The target was an alpha-isopropylmalate synthase regulatory domain-containing protein from Acetobacterium: MSSRSGSGVIDALYGAIMEAIGAPIELIDYRINSLSRGKGSLGKVTAQIRCDDQLFSGKAIEQDVMRASALALINAVNKMLLK

The starting antibody Fv, numbered sequentially along each chain, was: VH: QVQLQESGPGLVKPSETLSLTCTVSGGSIINVLSSWGWIRQPPGKGLEWIGSIAPTGRTTYNPSLKSRVTISVDTSKNQFSLKMNSMTAADTAVYYCARFSLDLELLLAHQPDMFIEYWGQGTLVTVSS VL: QSALTQPPSVSGAPGQRVAISCTGSSANIGAGNLVHWYQQLPRTAPKLLIYGNDFRASGVPDRFSGSQSGTSASLVITGLQPEDEADYFCQSRDSSLNARVFGTGTKVTVL

Predicted structure:
Amino acid sequence: MSSRSGSGVIDALYGAIMEAIGAPIELIDYRINSLSRGKGSLGKVTAQIRCDDQLFSGKAIEQDVMRASALALINAVNKMLLK
Amino acid sequence: QVQLQESGPGLVKPSETLSLTCTVSGGSIINVLSSWGWIRQPPGKGLEWIGSIAPTGRTTYNPSLKSRVTISVDTSKNQFSLKMNSMTAADTAVYYCARFSLDLELLLAHQPDMFIEYWGQGTLVTVSS
Amino acid sequence: QSALTQPPSVSGAPGQRVAISCTGSSANIGAGNLVHWYQQLPRTAPKLLIYGNDFRASGVPDRFSGSQSGTSASLVITGLQPEDEADYFCQSRDSSLNARVFGTGTKVTVL
Repeated sequence: MSSRSGSGVIDALYGAIMEAIGAPIELIDYRINSLSRGKGSLGKVTAQIRCDDQLFSGKAIEQDVMRASALALINAVNKMLLK
Repeated sequence: QVQLQESGPGLVKPSETLSLTCTVSGGSIINVLSSWGWIRQPPGKGLEWIGSIAPTGRTTYNPSLKSRVTISVDTSKNQFSLKMNSMTAADTAVYYCARFSLDLELLLAHQPDMFIEYWGQGTLVTVSS
Repeated sequence: QSALTQPPSVSGAPGQRVAISCTGSSANIGAGNLVHWYQQLPRTAPKLLIYGNDFRASGVPDRFSGSQSGTSASLVITGLQPEDEADYFCQSRDSSLNARVFGTGTKVTVL
């Protein structure tokens, strides 16, 4: 298992998403893991947010890590909104 | 495929409150990449944005209308609604409900701007005695 | 109310090229806000045509194209077809108003 947190480009993407959403959420952490599959590797991103002392996690698997990162955050926020 | 249907009275008396409802089908109103809103078009004239509501409940209104407009959401019925107070003849228009969407590709390019992806069919509201 | 100016009408014969301008200000298009275009066929609701300055919505033929420069945007229709006769509206965000603003609308007539 490999994981990674913190990147200037991913942090900027997350800032833009949170500004567009306009919700009072806090990004707690995110992790990027490599998954090997035949010809190419996939990136799995898990994002964790907090709102009103509750935690929500979202994940996505994509070849493009930026796309996986965006979808992981979006999925976490959608879980929060369904609560 | 997401579909939007306006419902409400077609005739409103001057000074009264317009109340319209938009029923969303083919998708959930709870979607972080979406906002829901209203646009109107006086007969033979252009389009005017009235306001929008995010799934969080956050509203944004056209400043020229803000004092008399309320947009709300009912997630249990998958509906959102418009109330507009103090109607006058100048408010006679076709009213459209709409889904405003945030495109993932534009978001990845740091251009988080919403566009109207789906429009309702529109409902004519006439303000007359 | 509108903050974006469009010509009231343009016309062309089938197969010709027409262009529709959308003129804004430093508060909207000039602030870097994207331009979207909607087509409204007679007696119907508008529908999305172009978003994000130059991306075509699903099902829109490539004879429709959009562009933006400075405080203005343009919609170009090449190979004009009779079914393109409609009203066309541009739309952007106005940063000073925190509002969505539409263009004044352009009627395209196919001769």

Every structure and every effect of a change described here came from a computational prediction, and none was measured.

The first mutant combined heavy L33I, E105R and L107Y. In the parent, meaning the best design so far, heavy L33 rested against target I74, heavy E105 formed a salt bridge with target R67, and heavy L107 lay on target I17. Given these changes, the model expected diminished binding, and they were dropped. The mutant could not be placed reliably on the target, so there were no new contacts to read. Repulsion between arginines or crowding by the tyrosine may have contributed.

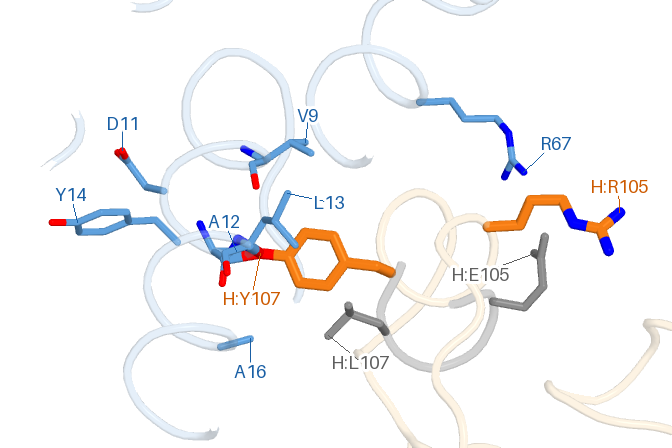
Heavy L107Y and E105R are shown near target A12, L13, A16 and R67, with old side chains gray, new ones orange and target residues blue. These views use one predicted model apiece and draw its polar contacts as dashes; the discussion ignores those that don't recur across predictions.

Next came heavy V32A, in CDR-H1. The valine touched target I21, I74, V77, N78 and L81, and its backbone hydrogen-bonded to N78. When this change was evaluated, the result was a tighter predicted binder, which became the parent. Alanine kept only the contact with target V77 and the backbone bond. Fewer contacts did not explain a gain, though the branched valine may have been too bulky for the loop to sit comfortably against this helix.

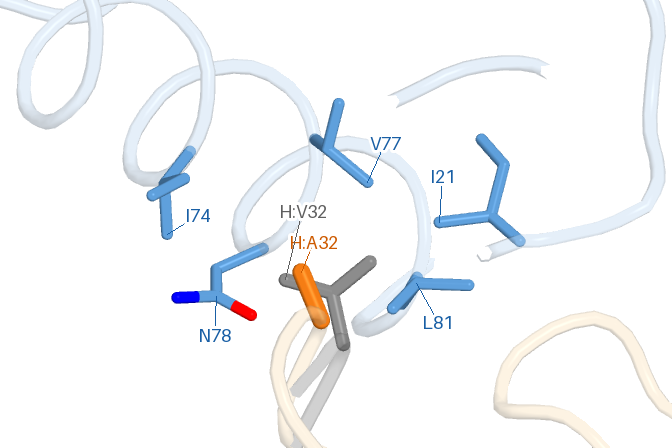
Heavy V32A is shown with target I21, I74, V77, N78 and L81.

Heavy I30V shortened a CDR-H1 side chain that leaned on target L81 and L82. This mutant's predicted binding was on par with the parent's, so isoleucine stayed. Valine reached both leucines, suggesting that the extra carbon added little.

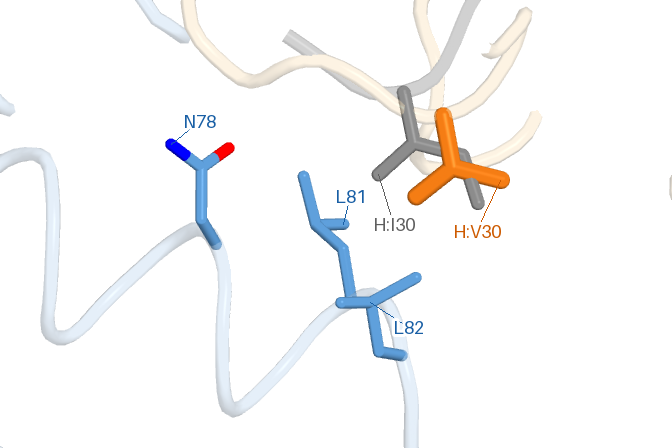
Heavy I30V is shown with target N78, L81 and L82.

In CDR-H3, heavy H110L replaced a histidine that only grazed target V9, A12 and L13. Following this change, the modelled complex showed improved binding, and the leucine was carried forward. It settled against target A12 and L13. Neither side chain offered histidine a hydrogen-bonding partner, so a nonpolar residue probably matched the patch better.

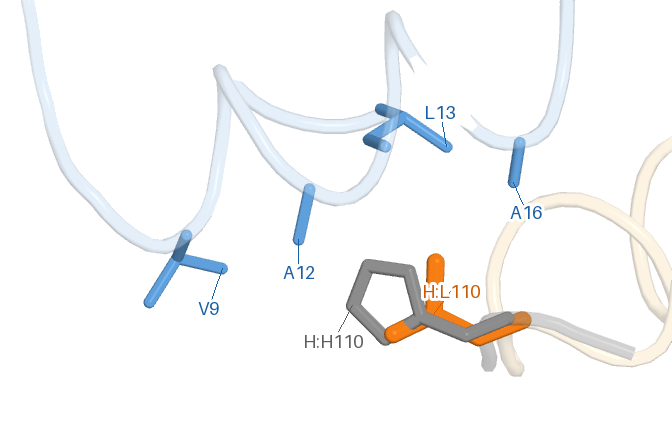
Heavy H110L is shown with target V9, A12, L13 and A16.

Next door, heavy A109E put a charge where alanine had made no lasting contact with the target. Scoring this change suggested unchanged binding, and it was not kept. Glutamate found no partner either, presumably because the position lay clear of the interface.

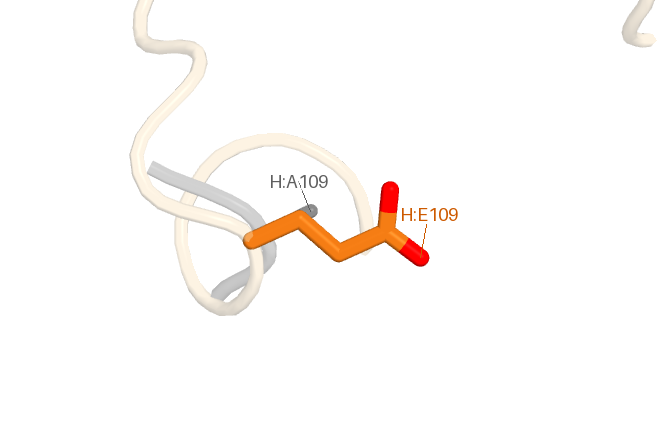
Heavy A109E is shown, with no target residue close enough to draw.

The sixth mutant joined heavy A32H, R58Y and L104I. Heavy A32 had touched target V77 and bonded to N78, heavy R58 in CDR-H2 had lain on target G22, and heavy L104 in CDR-H3 had pressed against target R67 and L71. The predicted outcome was a large loss of affinity, and the parent stood.

Histidine kept the backbone bond but lost target V77, while isoleucine merely brushed its helix. Tyrosine bonded to the backbone of target G22 and touched G22, A23 and P24, and heavy T56 moved from target A23 to M80. Poorer packing at heavy 32 and 104 may have outweighed these additions, though the effects could not be separated.

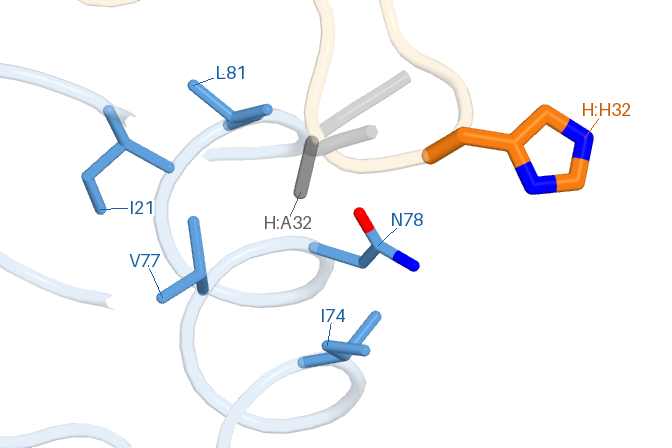
Heavy A32H is shown with target I21, I74, V77, N78 and L81.

Heavy L107Q, L108K and L110F then replaced three CDR-H3 leucines. The first had touched target I17, the second target L13, M66 and R67, and the third target A12 and L13. Given these changes, the model expected weaker binding, so the leucines stayed.

Glutamine shifted to target L13, lysine held no stable contact, and phenylalanine spread over target V9, A12, L13 and M66. Heavy A32 and L104 picked up target I74, and heavy L104 lost target R67. A likely cost was putting polar and charged groups where leucines had covered a largely hydrophobic surface.

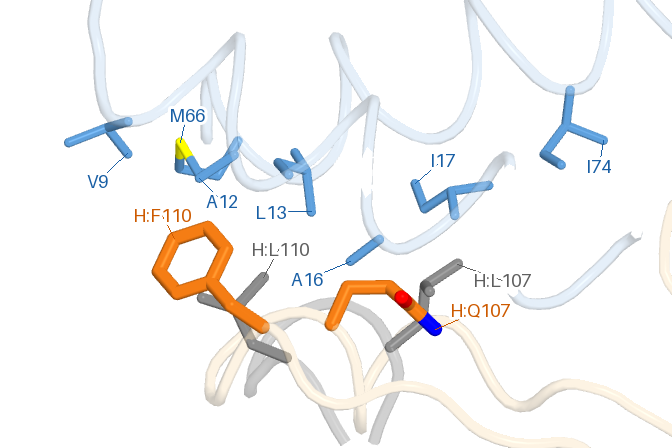
Heavy L110F and L107Q are shown with target V9, A12, L13, I17 and M66.

Heavy D113E lengthened a CDR-H3 acid that had no persistent contact with the target. On evaluation, the mutant was predicted to bind about as tightly as the parent, which was retained. Glutamate likewise stayed off the target, probably explaining the tolerance. Elsewhere, heavy T56 gained a hydrogen bond to the backbone of target I21, and heavy P112 lost target A20.

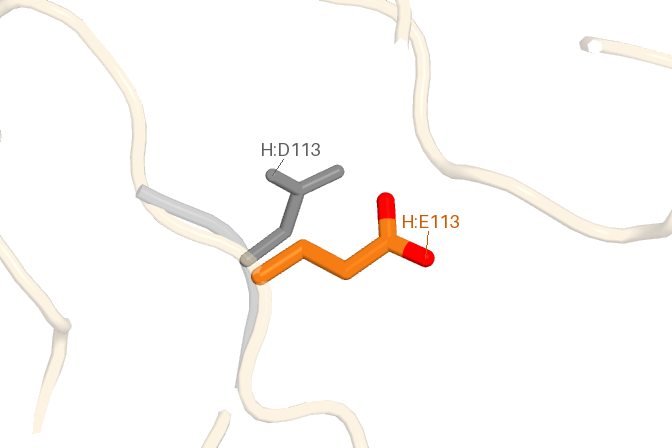
Heavy D113E is shown, with no target residue near enough to appear.

The ninth mutant carried heavy W36L, T56S and P112Y. Heavy W36 had not engaged the target, heavy T56 in CDR-H2 had touched target A23, and heavy P112 in CDR-H3 had touched target A20. This mutant's computed binding was weaker than the parent's, and it was set aside.

Yet serine hydrogen-bonded to the backbone of target I21 and G22, and tyrosine met target A16. Heavy P55 gained target I21 and heavy L107 gained target L13, although heavy L104 lost target R67. These contacts did not readily explain the result; removing the tryptophan may have weakened the antibody's support for its own loops.

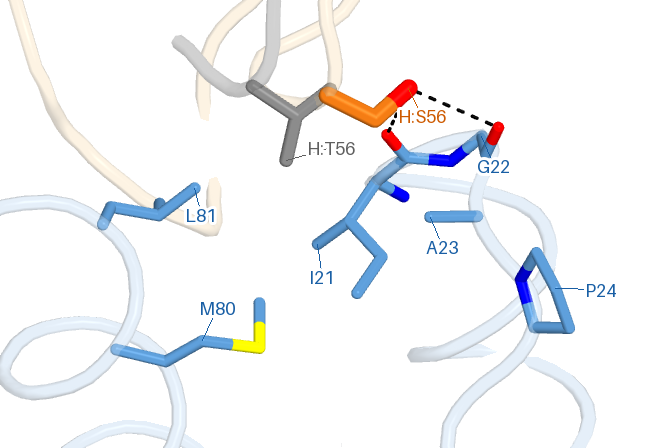
Heavy T56S is shown with target I21, G22, A23 and P24.

Heavy E105T replaced the glutamate that paired with target R67. Following this change, the complex showed essentially unchanged predicted binding, and the parent remained. Threonine made no lasting contact, and heavy P112 slipped off target A20. The salt bridge apparently contributed little, as often happens when water competes for both charges.

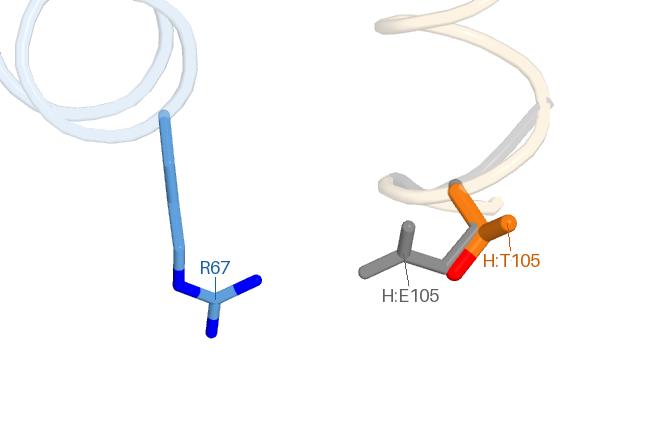
Heavy E105T is shown with target R67.

Heavy L104W, L107V and M114D all fell in CDR-H3. Heavy L104 had rested on target R67 and L71 and heavy L107 on target I17, while heavy M114 had skimmed target A20. Scoring the trio suggested far poorer predicted binding, and none was kept.

Tryptophan lay on target A70, L71 and I74, valine retained target I17, and aspartate found no partner. Heavy L108 lost target L13 and M66, heavy P55 traded target L81 for I21, and heavy A32 and T56 gained contacts. The large ring may have shifted the binder and lifted heavy L108 away, but it was never tested alone.

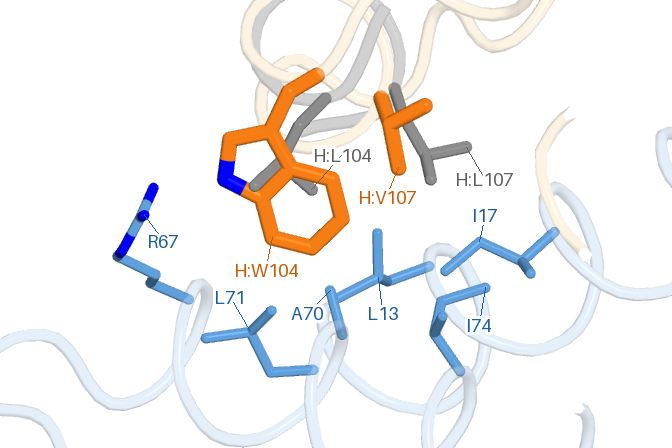
Heavy L104W and L107V are shown with target I17, R67, A70, L71 and I74.

The twelfth mutant brought together heavy S35H, A54S and M114P, one in each loop. Heavy S35 had no stable contact, while heavy A54 and M114 only brushed target I21 and A20, respectively. The predicted outcome was a gain of affinity, and this mutant became the parent.

Histidine hydrogen-bonded to the backbone of target A20 and serine to that of target I21, while proline stayed off the target. Heavy T56 also bonded to the backbone of target I21, and heavy P55 moved onto that residue from target L81. Helix ends tend to leave carbonyl oxygens exposed, so the new donors plausibly satisfied them, though no single change could take the credit.

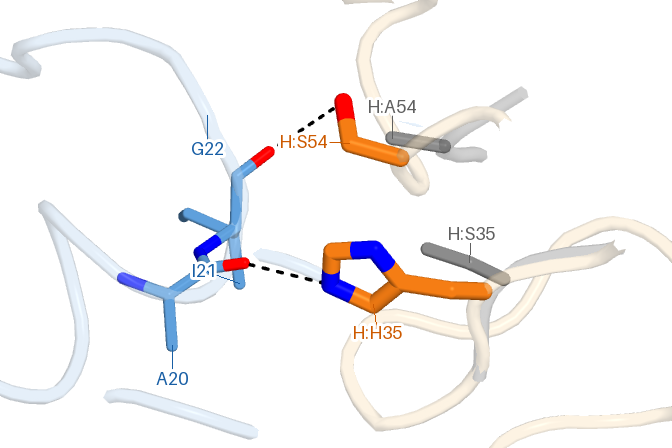
Heavy A54S and S35H are shown with target A20, I21 and G22.

Heavy I30V, L33F and L104N followed. The isoleucine had touched target L81 and L82, heavy L33 target I74, and heavy L104 target R67 and L71. Given these changes, the model expected greatly diminished binding, and the parent was kept.

Valine held only target L81, phenylalanine stayed on target I74, and asparagine lost steady contact. Since heavy I30V had been neutral in an earlier parent, the lost hydrophobic packing at heavy 104 seemed a likelier cause, with the bulkier ring a possible contributor.

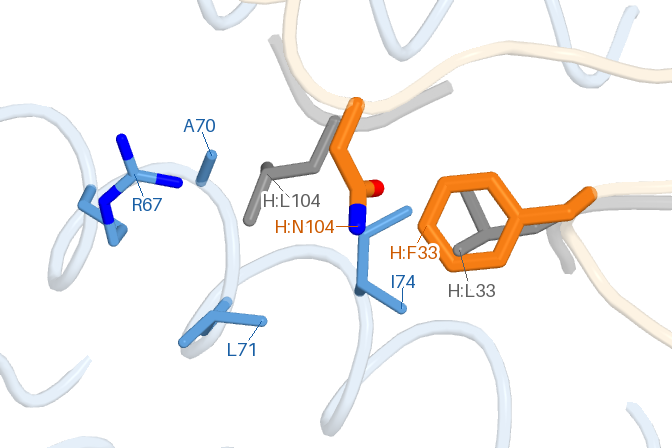
Heavy L104N and L33F are shown with target R67, A70, L71 and I74.

Another mutant combined heavy N31Q, R58G and L107W. Heavy N31 had grazed target N78 and L81, heavy R58 in this parent had formed a salt bridge with target E19 and touched G22, and heavy L107 had sat on target I17. Evaluation predicted a much looser binder than the parent, and it was discarded. No trustworthy arrangement of the complex emerged, so contacts offered no explanation. The first mutant had also paired a large aromatic at heavy 107 with an uncertain structure, hinting at limited room there.

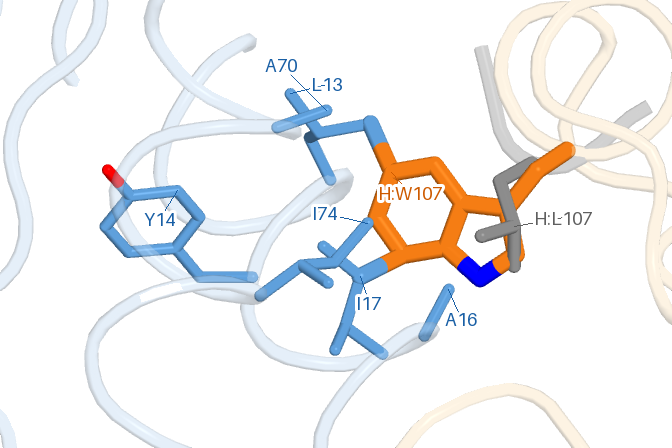
Heavy L107W is shown with target L13, A16, I17, A70 and I74.

Heavy I30R, A32G and L110F came next. The isoleucine had covered target L81 and L82, the alanine had touched target V77 and bonded to N78, and the leucine had met target A12 and L13. This mutant's predicted binding was weaker than the parent's, and it went no further.

Arginine touched target L81 and bonded to its backbone but lost L82. Glycine kept the bond to target N78 but lost V77, and phenylalanine kept the leucine's partners. Thinner hydrophobic packing in CDR-H1, perhaps with added flexibility from glycine, was a plausible reason.

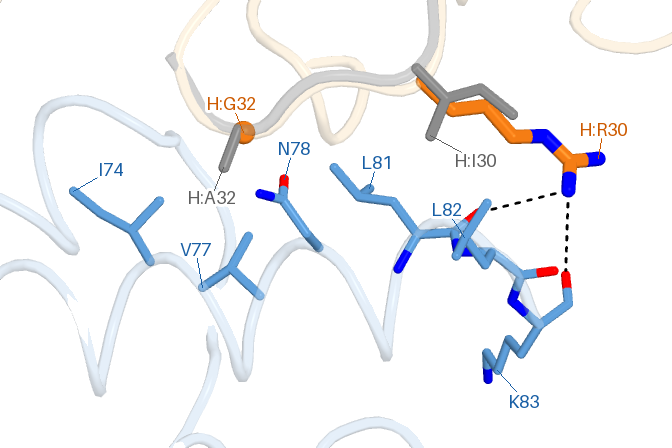
Heavy A32G and I30R are shown with target V77, N78, L81 and L82.

The sixteenth mutant carried heavy T60Y, in CDR-H2, with heavy P112T and D113E. Of the old residues, only the proline had a steady contact, by now with target A16. Following these changes, the modelled complex showed improved binding, and all three passed into the new parent.

Threonine lay across target A16, E19 and A20, and heavy L110 also reached target A16. Tyrosine lightly touched target E19 and G22, while glutamate stayed clear. Broader coverage of the helix may have helped. Heavy D113E had earlier been neutral alone, which pointed toward the other two changes without separating them.

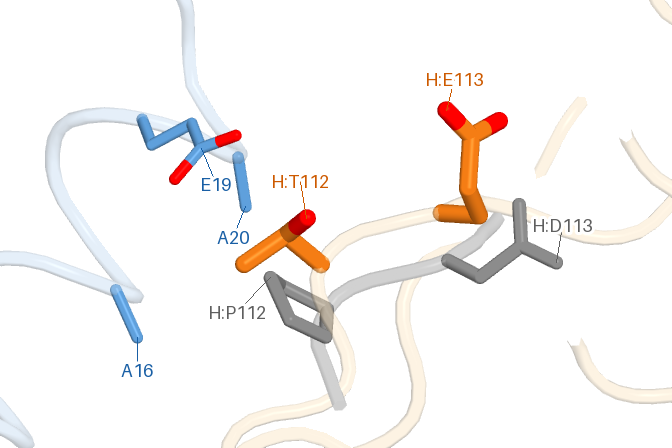
Heavy P112T and D113E are shown with target A16, E19 and A20.

Heavy T112V swapped a hydroxyl for a methyl on the residue touching target A16, E19 and A20. Scoring it suggested unchanged predicted binding, so threonine stayed. Valine made the same contacts, implying that the small branched shape mattered more than the hydroxyl.

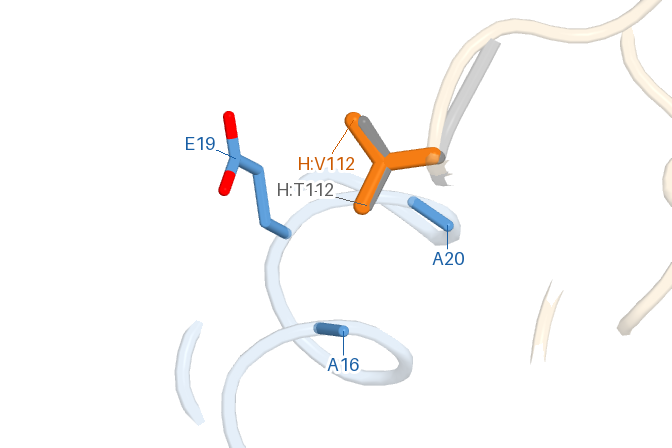
Heavy T112V is shown with target A16, E19 and A20.

The best design overall was therefore the sixteenth mutant, carrying heavy V32A, S35H, A54S, T60Y, H110L, P112T, D113E and M114P with an unchanged light chain. Its interface was modelled with confidence, and it was predicted to bind far better than the starting Fv.

Its sequence was: VH: QVQLQESGPGLVKPSETLSLTCTVSGGSIINALSHWGWIRQPPGKGLEWIGSISPTGRTYYNPSLKSRVTISVDTSKNQFSLKMNSMTAADTAVYYCARFSLDLELLLALQTEPFIEYWGQGTLVTVSS VL: QSALTQPPSVSGAPGQRVAISCTGSSANIGAGNLVHWYQQLPRTAPKLLIYGNDFRASGVPDRFSGSQSGTSASLVITGLQPEDEADYFCQSRDSSLNARVFGTGTKVTVL

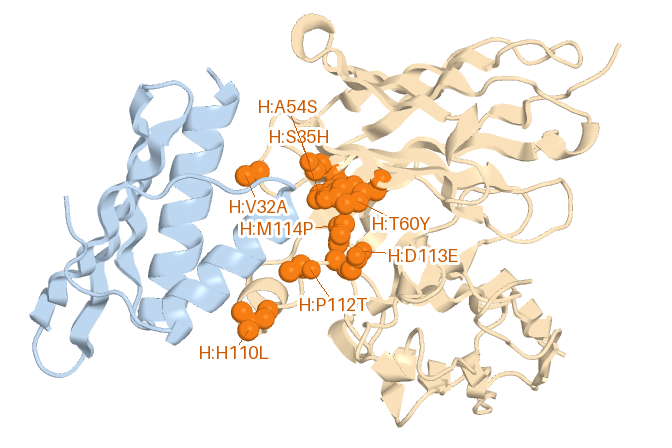
The whole final complex is shown with the target pale blue, the binder pale orange and side chains that differ from the start as orange spheres.

Taken together, the predictions favored a heavy-chain interface that laid medium-sized aliphatic side chains on the target's helices. In CDR-H3, that meant heavy L104 on target R67 and L71, heavy L107 on target I17, heavy L108 on target L13, M66 and R67, and heavy L110 on target A12, L13 and A16, with threonine or valine at heavy 112. In CDR-H1, they favored isoleucine or valine at heavy 30, leucine at heavy 33, and a small alanine at heavy 32, touching target V77 with its backbone bonded to N78.

Polar side chains were favored where the target offered backbone, with heavy H35, S54 and T56 bonding to target A20 and I21. The salt bridge from heavy E105 appeared dispensable, and glutamate at heavy 109 or 113 made no clear difference alone. The predictions argued against replacing the leucines at heavy 104, 107 and 108, especially with polar or large aromatic residues, and against going larger or smaller than alanine at heavy 32. Apart from valine at that position, those cautions rested on mutants with several changes at once.